The target was human protocadherin gamma-C4 (cadherin domain).

Target sequence: PRQQLDLEIGEAAPPGQRFPLEKAQDADVGSNSISSYRLSSNEHFALDVKKRSDGSLVPELLLEKPLDREKQSDYRLVLTAVDGGNPPRSGTAELRVSVLDVNDNAPAF

Starting nanobody, numbered sequentially along its chain: DVQLVESGGGLVQPGGSLRLSCAASGFTFHDYGMGWFRQAPGKEREFIGAIAGSGTTIFYAISEKGRFTISRDNSKNTLYLQMNSLRPEDTAVYYCAKDKDPTKTYTHDYDYWGQGTLVTVSS

Backbone model:
């Protein structure tokens, strides 16, 4: 089973930028929909969850503090999805965030 | 009209490499995120990863230790998937898809799809 997600972000990404992640894979959950997501403790990222029109929950990584590639260029975070079953079941994925050195994310006009 | 045309598929031996291309037309390419998907025979379609319209943010759902690399060339309106160290399990039809939202990022909500290109990994 696929247990790892990779995200590459430019170092100049501003705080407040959001990075949608893939929703939990339906093959990994039982008959119940995902009721929540959790993110492992870390200094830079928070987790926010959006609901799509089809009712599915999509986790987004939110950058809260600026990245500094010289301090830390790689983050290993754990994303946990929990279904609404009784008893609840959960699955995890490792999210690896790599900070890129080149800032070419200037707005296109 | 939006069109996405994949190319570069074919027969390759295990351990080999292929570079897939997705030629895009009918929309402002650099405004939209793009995604790659694949579907093996008898399986549900699998998300591979997405790239922001700017090309500066890339998300990979497949945990294959960098075997796959997504890139884009906005001057040529072309999306790429570089696949290395191919295995028989990678045999599938590969599709590119256009993200719905023109935010120069990606949202994982796709409105247009290519016809697919077949990749067969077999000795």
């Amino acid at each position: 089973p696929r247990q790892q997600l990779d995200l590459e972000i430019g170092e100049a990404a501003p705080p407040g930028q959001r990075f949608p992640l893939e929703k939990a894979q339906d093959a990994d959950v039982g008959s119940n929909s995902i009721s929540s997501y959790r993110l492992s403790s870390n200094e830079h990222f928070a987790l926010d969850v959006k609901k799509r029109s089809d009712g599915s929950l999509v986790p987004e990584l939110l950058l809260e503090k600026p990245l500094d590639r010289e301090k830390q260029s790689d983050y290993r975070l754990v994303l946990t999805a929990v279904d609404g079953g009784n008893p609840p079941r959960s699955g995890t994925a490792e999210l690896r965030v790599s900070v890129l050195d080149v800032n070419d994310n200037a707005p296109a006009f | 009209d939006v069109q996405l045309v994949e190319s570069g598929g074919g027969l390759v031996q295990p351990g080999g490499s292929l570079r897939l291309s997705c030629a895009a037309s009918g929309f402002t390419f650099h405004d939209y995120g793009m995604g790659w998907f694949r579907q093996a025979p008898g399986k549900e379609r699998e998300f591979i990863g997405a790239i922001a319209g700017s090309g500066t943010t890339i998300f990979y759902a497949i945990s294959e230790k960098g075997r796959f690399t997504i890139s884009r060339d906005n001057s040529k309106n072309t999306l790429y998937l570089q696949m290395n160290s191919l295995r028989p399990e990678d045999t599938a039809v590969y599709y590119c898809a256009k993200d719905k939202d023109p935010t120069k990022t990606y949202t994982h909500d796709y409105d247009y799809w290519g016809q697919g290109t077949l990749v067969t990994v077999s000795s």

All structures and binding outcomes were computed rather than measured, with designs scored on their predicted interfaces.

## Variant 1

Mutating the binder's phenylalanine 59 to tryptophan, in CDR2, gave a far poorer predicted binder than the starting design. Phe59 had rested against target Leu5, Leu7, Leu21 and Glu22, whereas the variant could not be placed confidently. This leucine-rich patch may lack room for a larger ring.

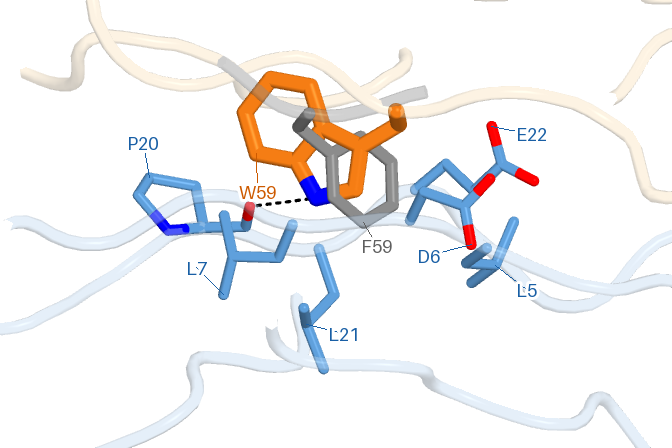
Phenylalanine 59 to tryptophan is shown with the old side chain gray, the new one orange and target residues, including Leu5, Leu7 and Leu21, blue. These views use one predicted model apiece and draw its polar contacts as dashes; the text goes by what most predictions agree on, which may be fewer bonds.

## Variant 2

Histidine 30 to tyrosine (CDR1) with isoleucine 58 to phenylalanine (CDR2) was inferior by the score. In the parent, His30 grazed target Ala108, and Ile58 shared a backbone hydrogen bond with target Glu8. No reliable pose emerged, and these contacts did not explain the decline.

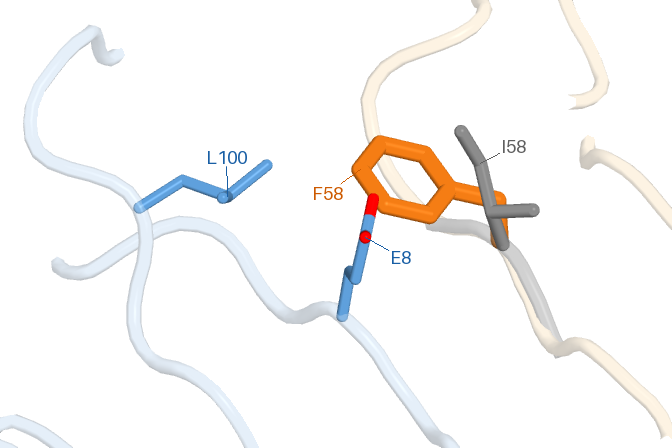
Isoleucine 58 to phenylalanine is overlaid on the parent's pose near target Glu8 and Leu100.

## Variant 3

With aspartate 109 changed to serine in CDR3, the nanobody was predicted to bind much more weakly, and its placement became uncertain. Asp109 had only brushed target Arg52. Lost charge attraction may have contributed, although so slight a contact hardly explained the drop.

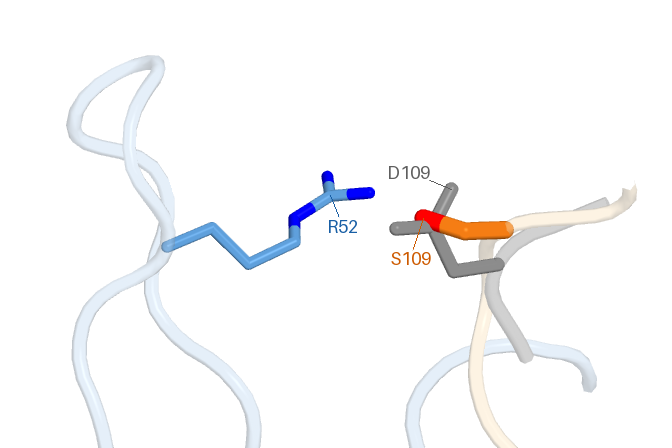
Aspartate 109 to serine appears beside target Arg52.

## Variant 4

Threonine 57 to arginine, in CDR2, was markedly inferior by the score. The threonine had lain against target Phe19, and no dependable arrangement was found with arginine. A long, charged side chain probably fitted badly beside that ring.

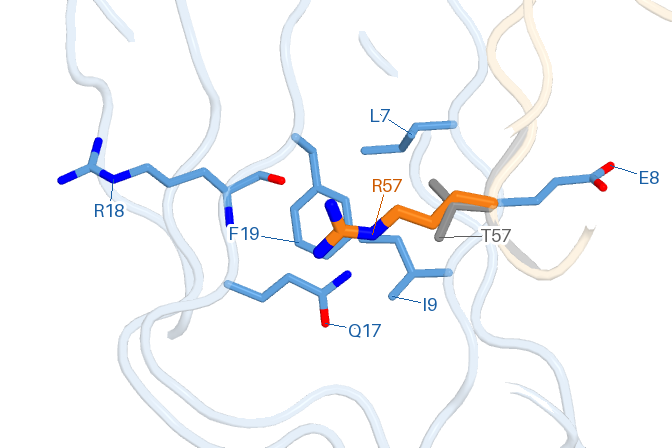
Threonine 57 to arginine is superimposed on the parent's pose near target Gln17, Arg18 and Phe19.

## Variant 5

A much poorer predicted binder resulted from tyrosine 106 to glutamate in CDR3. The tyrosine had pressed against target Pro20 and hydrogen-bonded to its backbone; the variant's contacts were unresolved. Aromatic rings pack well against proline, and glutamate presumably could not replace that surface.

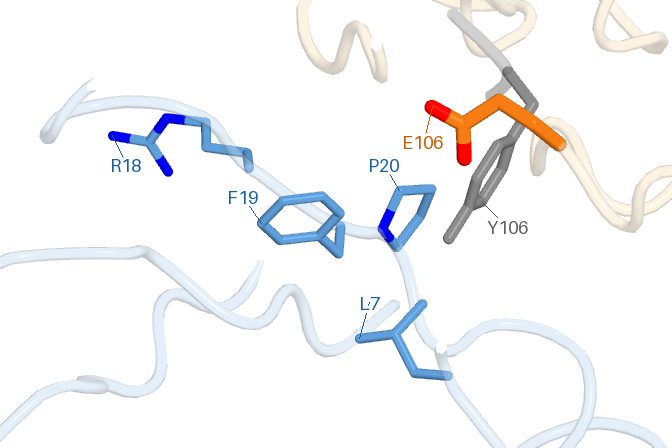
Tyrosine 106 to glutamate is shown with target Leu7, Phe19 and Pro20.

## Variant 6

The variant combining threonine 56 to leucine (CDR2) and histidine 108 to aspartate (CDR3) was predicted to bind more weakly, with no trustworthy pose. The parent's Thr56 had touched target Asn105, and its His108 target Pro20 and Leu21. A charge beside those two nonpolar residues may have been costly, but neither mutation was isolated.

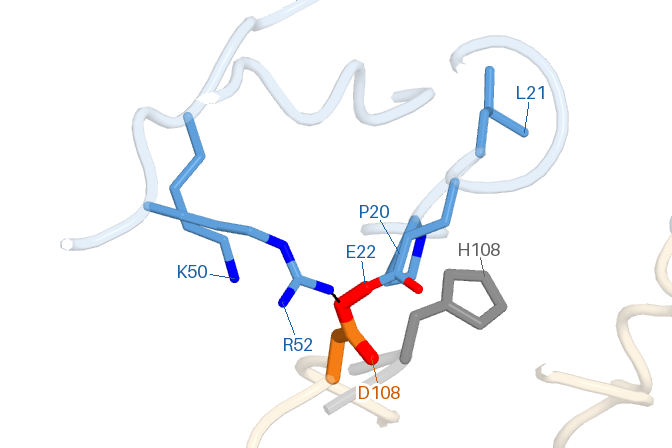
Histidine 108 to aspartate appears with target Pro20, Leu21 and Glu22.

## Variant 7

Threonine 56 to serine with phenylalanine 59 to arginine was far inferior by the score. The parent's contacts with target Asn105 and the leucine patch gave way to an uncertain interface. Arginine seemed ill suited to the leucines, though serine's contribution could not be separated.

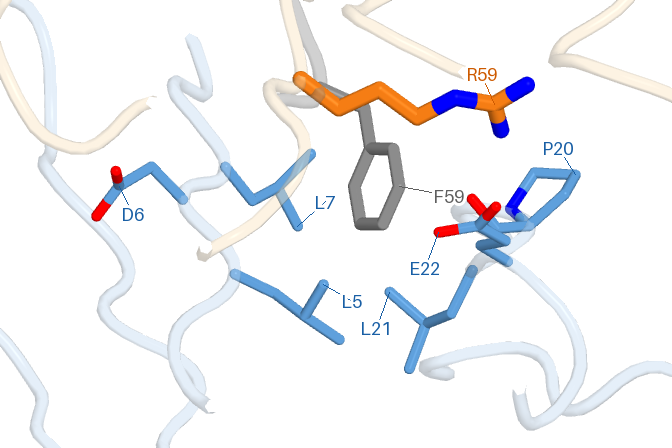
Phenylalanine 59 to arginine is overlaid on the parent's pose near target Leu5, Leu7 and Leu21.

## Variant 8

Changing histidine 108 to tryptophan produced a much poorer predicted binder that could not be positioned reliably. The space histidine had occupied beside target Pro20 and Leu21 was perhaps too small for a double ring.

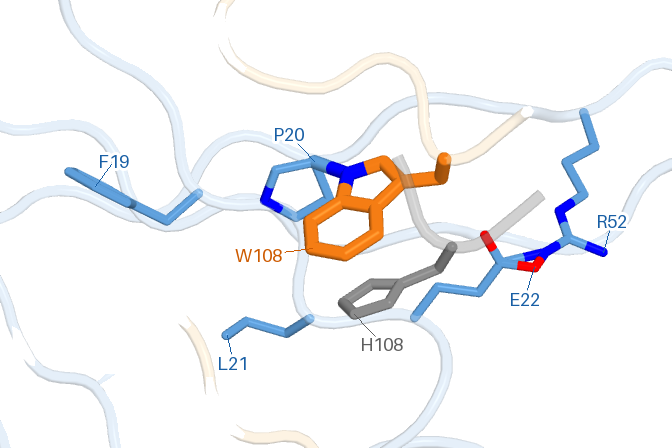
Histidine 108 to tryptophan is shown beside target Pro20, Leu21 and Glu22.

## Variant 9

Changing histidine 108 to leucine produced a better predicted binder, which became the parent. Histidine had contacted target Pro20 and Leu21, and leucine retained Pro20. The pose also shifted, bringing binder Ser63 against target Asp6 and binder Tyr106 against target Leu7. A medium-sized hydrophobic side chain may have let the nanobody settle more favorably.

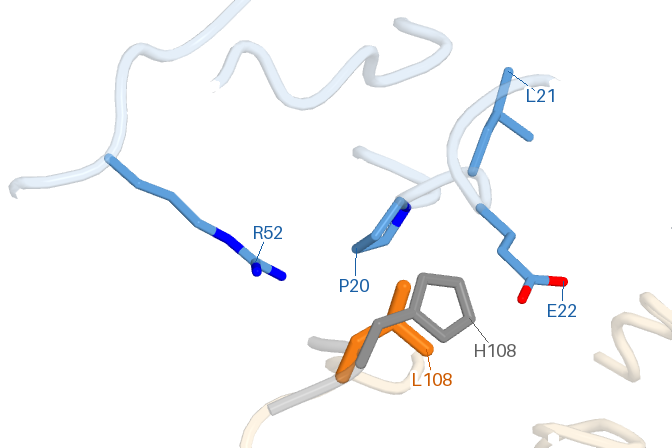
Histidine 108 to leucine is shown beside target Pro20, Leu21 and Glu22.

## Variant 10

Phenylalanine 59 to asparagine was greatly inferior to the new parent by the score, and left the binding geometry in doubt. A small polar amide probably could not cover target Leu5, Leu7 and Leu21 as the phenyl ring had.

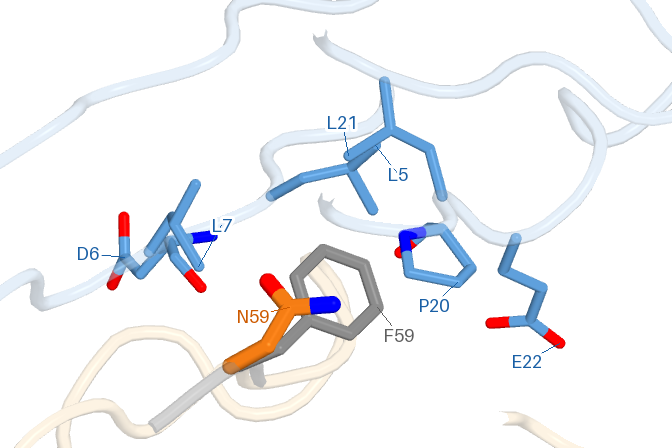
Phenylalanine 59 to asparagine is superimposed on the parent's pose near target Leu5, Leu7 and Leu21.

## Variant 11

After mutation of tyrosine 106 to arginine, the nanobody was predicted to bind far more weakly. The tyrosine had met target Leu7, Phe19 and Pro20, while the arginine's contacts could not be established. This nonpolar surface appeared to disfavor either charge.

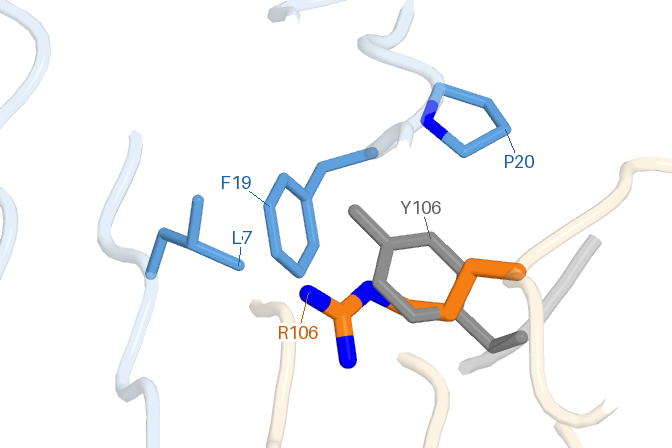
Tyrosine 106 to arginine is overlaid on the parent's pose with target Leu7, Phe19 and Pro20.

## Variant 12

Together, threonine 57 to valine and phenylalanine 59 to tryptophan made a far poorer predicted binder. Packing against target Phe19 and the leucine patch was no longer modelled with confidence. Tryptophan was the likelier cause, given its effect alone in variant 1.

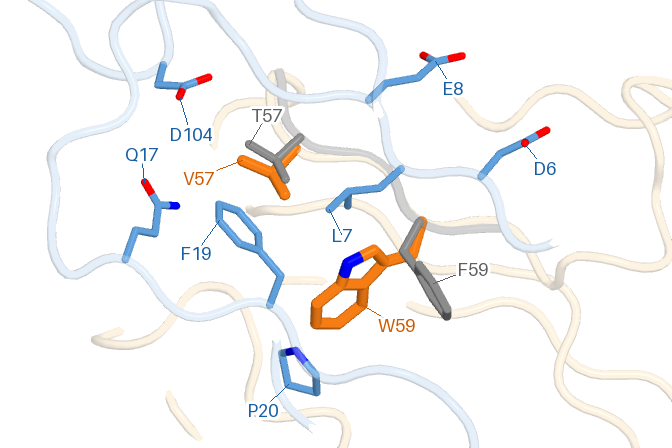
Threonine 57 to valine and phenylalanine 59 to tryptophan are placed on the parent's pose near target Leu7 and Phe19.

## Variant 13

The CDR3 pair lysine 104 to phenylalanine and tyrosine 106 to phenylalanine was sharply inferior by the score and lacked a convincing pose. Binder Lys104 had only skimmed target Gln17 and Asn105. Removing the tyrosine hydroxyl may have cost the hydrogen bond to target Pro20, but either mutation could have been responsible.

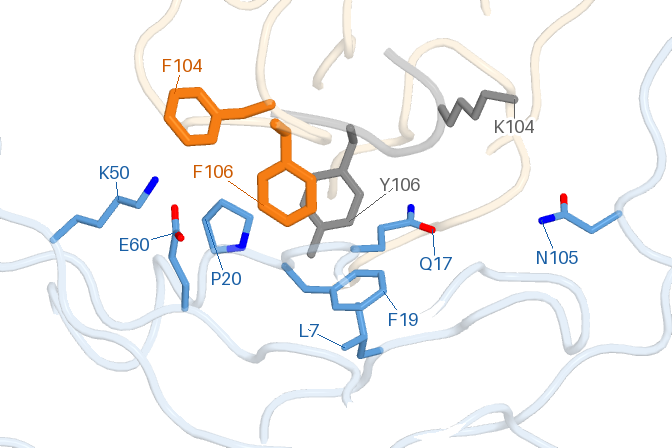
Lysine 104 to phenylalanine and tyrosine 106 to phenylalanine appear with target Gln17, Phe19, Pro20 and Asn105.

## Variant 14

Carrying threonine 57 to glutamate and phenylalanine 59 to arginine, this variant was predicted to bind much more weakly, in no well-defined orientation. Both mutations put charges where the parent had met hydrophobic target residues, Phe19 and the leucines respectively, so either may have hurt.

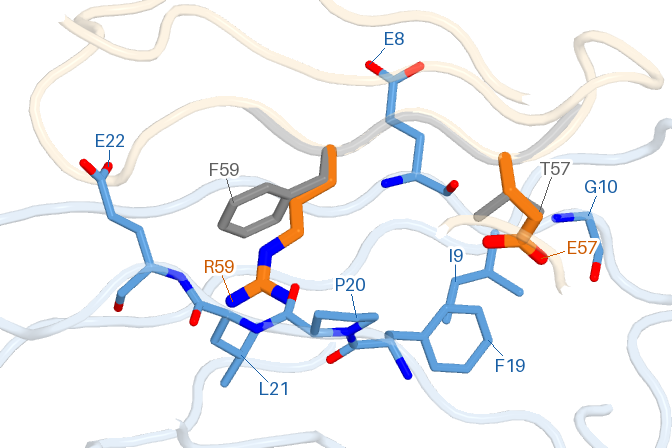
Threonine 57 to glutamate and phenylalanine 59 to arginine are overlaid on the parent's pose near target Phe19 and Leu21.

## Variant 15

Threonine 57 to alanine was superior by the score and was carried forward alongside Leu108. Alanine lay against target Phe19 just as threonine had, so the contacts alone did not explain the gain. Its small methyl group may have fitted more easily beside the ring.

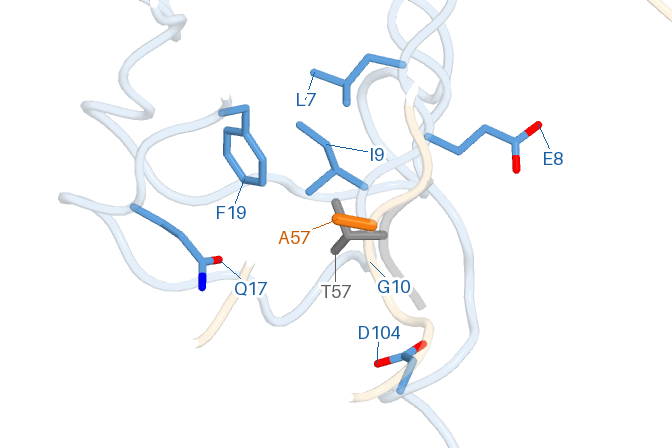
Threonine 57 to alanine is shown with target Ile9, Gln17 and Phe19.

## Variant 16

Tyrosine 106 to tryptophan left the score essentially unchanged, and the parent was retained. Both residues contacted target Leu7, Phe19 and Pro20 and hydrogen-bonded to the Pro20 backbone. This suggested that either aromatic hydrogen-bond donor could serve.

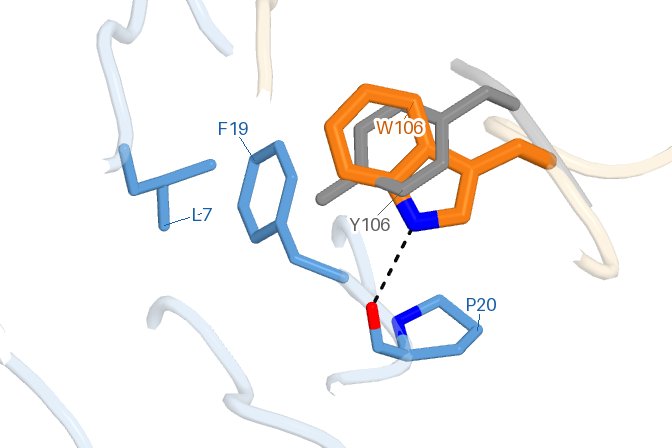
Tyrosine 106 to tryptophan appears beside target Leu7, Phe19 and Pro20.

## Variant 17

Phenylalanine 59 to tryptophan, now in the parent bearing Ala57 and Leu108, again gave a far poorer predicted binder. The phenyl ring's seat on the target's leucines had no reliable counterpart in the variant, suggesting that the site still could not accept extra bulk.

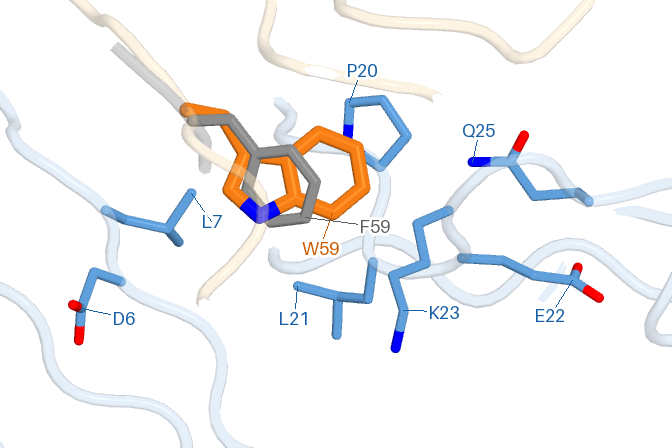
Phenylalanine 59 to tryptophan is shown with target Leu7, Leu21 and Glu22.

## Variant 18

With threonine 56 to phenylalanine and tyrosine 106 to tryptophan, the nanobody was predicted to bind more tightly, and both mutations were kept. Position 56 preserved its backbone hydrogen bond with target Gly10 but exchanged contact with target Val102 for Ala13, Gln17 and Phe19. Tryptophan maintained the tyrosine's interactions, and binder Tyr60 gained contact with target Glu8. Because tryptophan alone had been neutral, the gain probably came from phenylalanine covering more of the target.

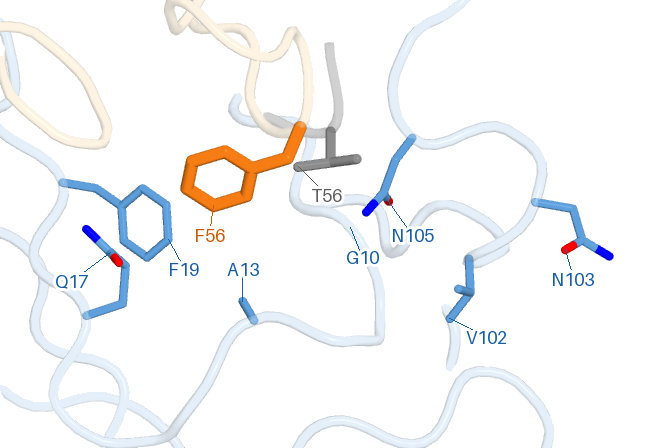
Threonine 56 to phenylalanine appears with target Gly10, Ala13, Gln17, Phe19 and Val102.

## Final design and target preferences

Variant 18 ranked highest and was far superior to the start by the score, although its predicted interface was only moderately confident. It carried threonine 56 to phenylalanine, threonine 57 to alanine, tyrosine 106 to tryptophan and histidine 108 to leucine.

Final sequence: DVQLVESGGGLVQPGGSLRLSCAASGFTFHDYGMGWFRQAPGKEREFIGAIAGSGFAIFYAISEKGRFTISRDNSKNTLYLQMNSLRPEDTAVYYCAKDKDPTKTWTLDYDYWGQGTLVTVSS

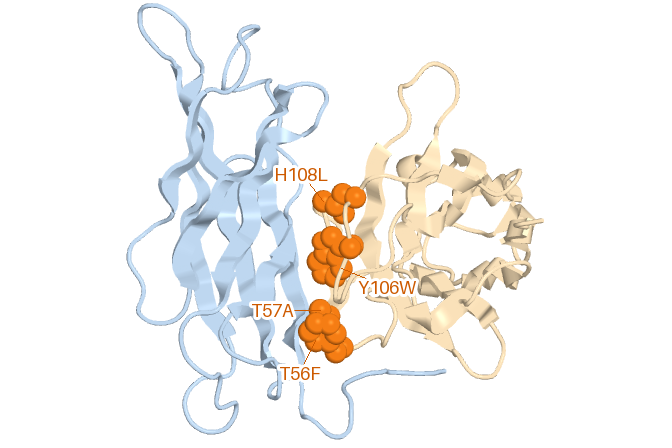
The final complex is shown with the target pale blue, the binder pale orange and side chains differing from the start as orange spheres.

The predictions favored a binder that paired its backbone with a target strand and covered the adjacent hydrophobic surface. Binder residues 56, 58 and 60 hydrogen-bonded to target Gly10, Glu8 and Asp6, respectively. Binder Thr105 also bonded to the backbone of target Arg18, and framework residues gathered around target Phe109, though neither feature was tested by mutation.

Among binder side chains, the predictions favored phenylalanine at 59 on the target's leucines, an aromatic ring at 56 and a small alanine at 57 beside target Phe19, tyrosine or tryptophan at 106 against target Pro20, and a medium-sized hydrophobic residue at 108, finally next to target Leu21. They argued against bulkier or polar replacements at 59, arginine at 57, charge at 106, tryptophan at 108, and exchanging the binder's Asp109 for serine.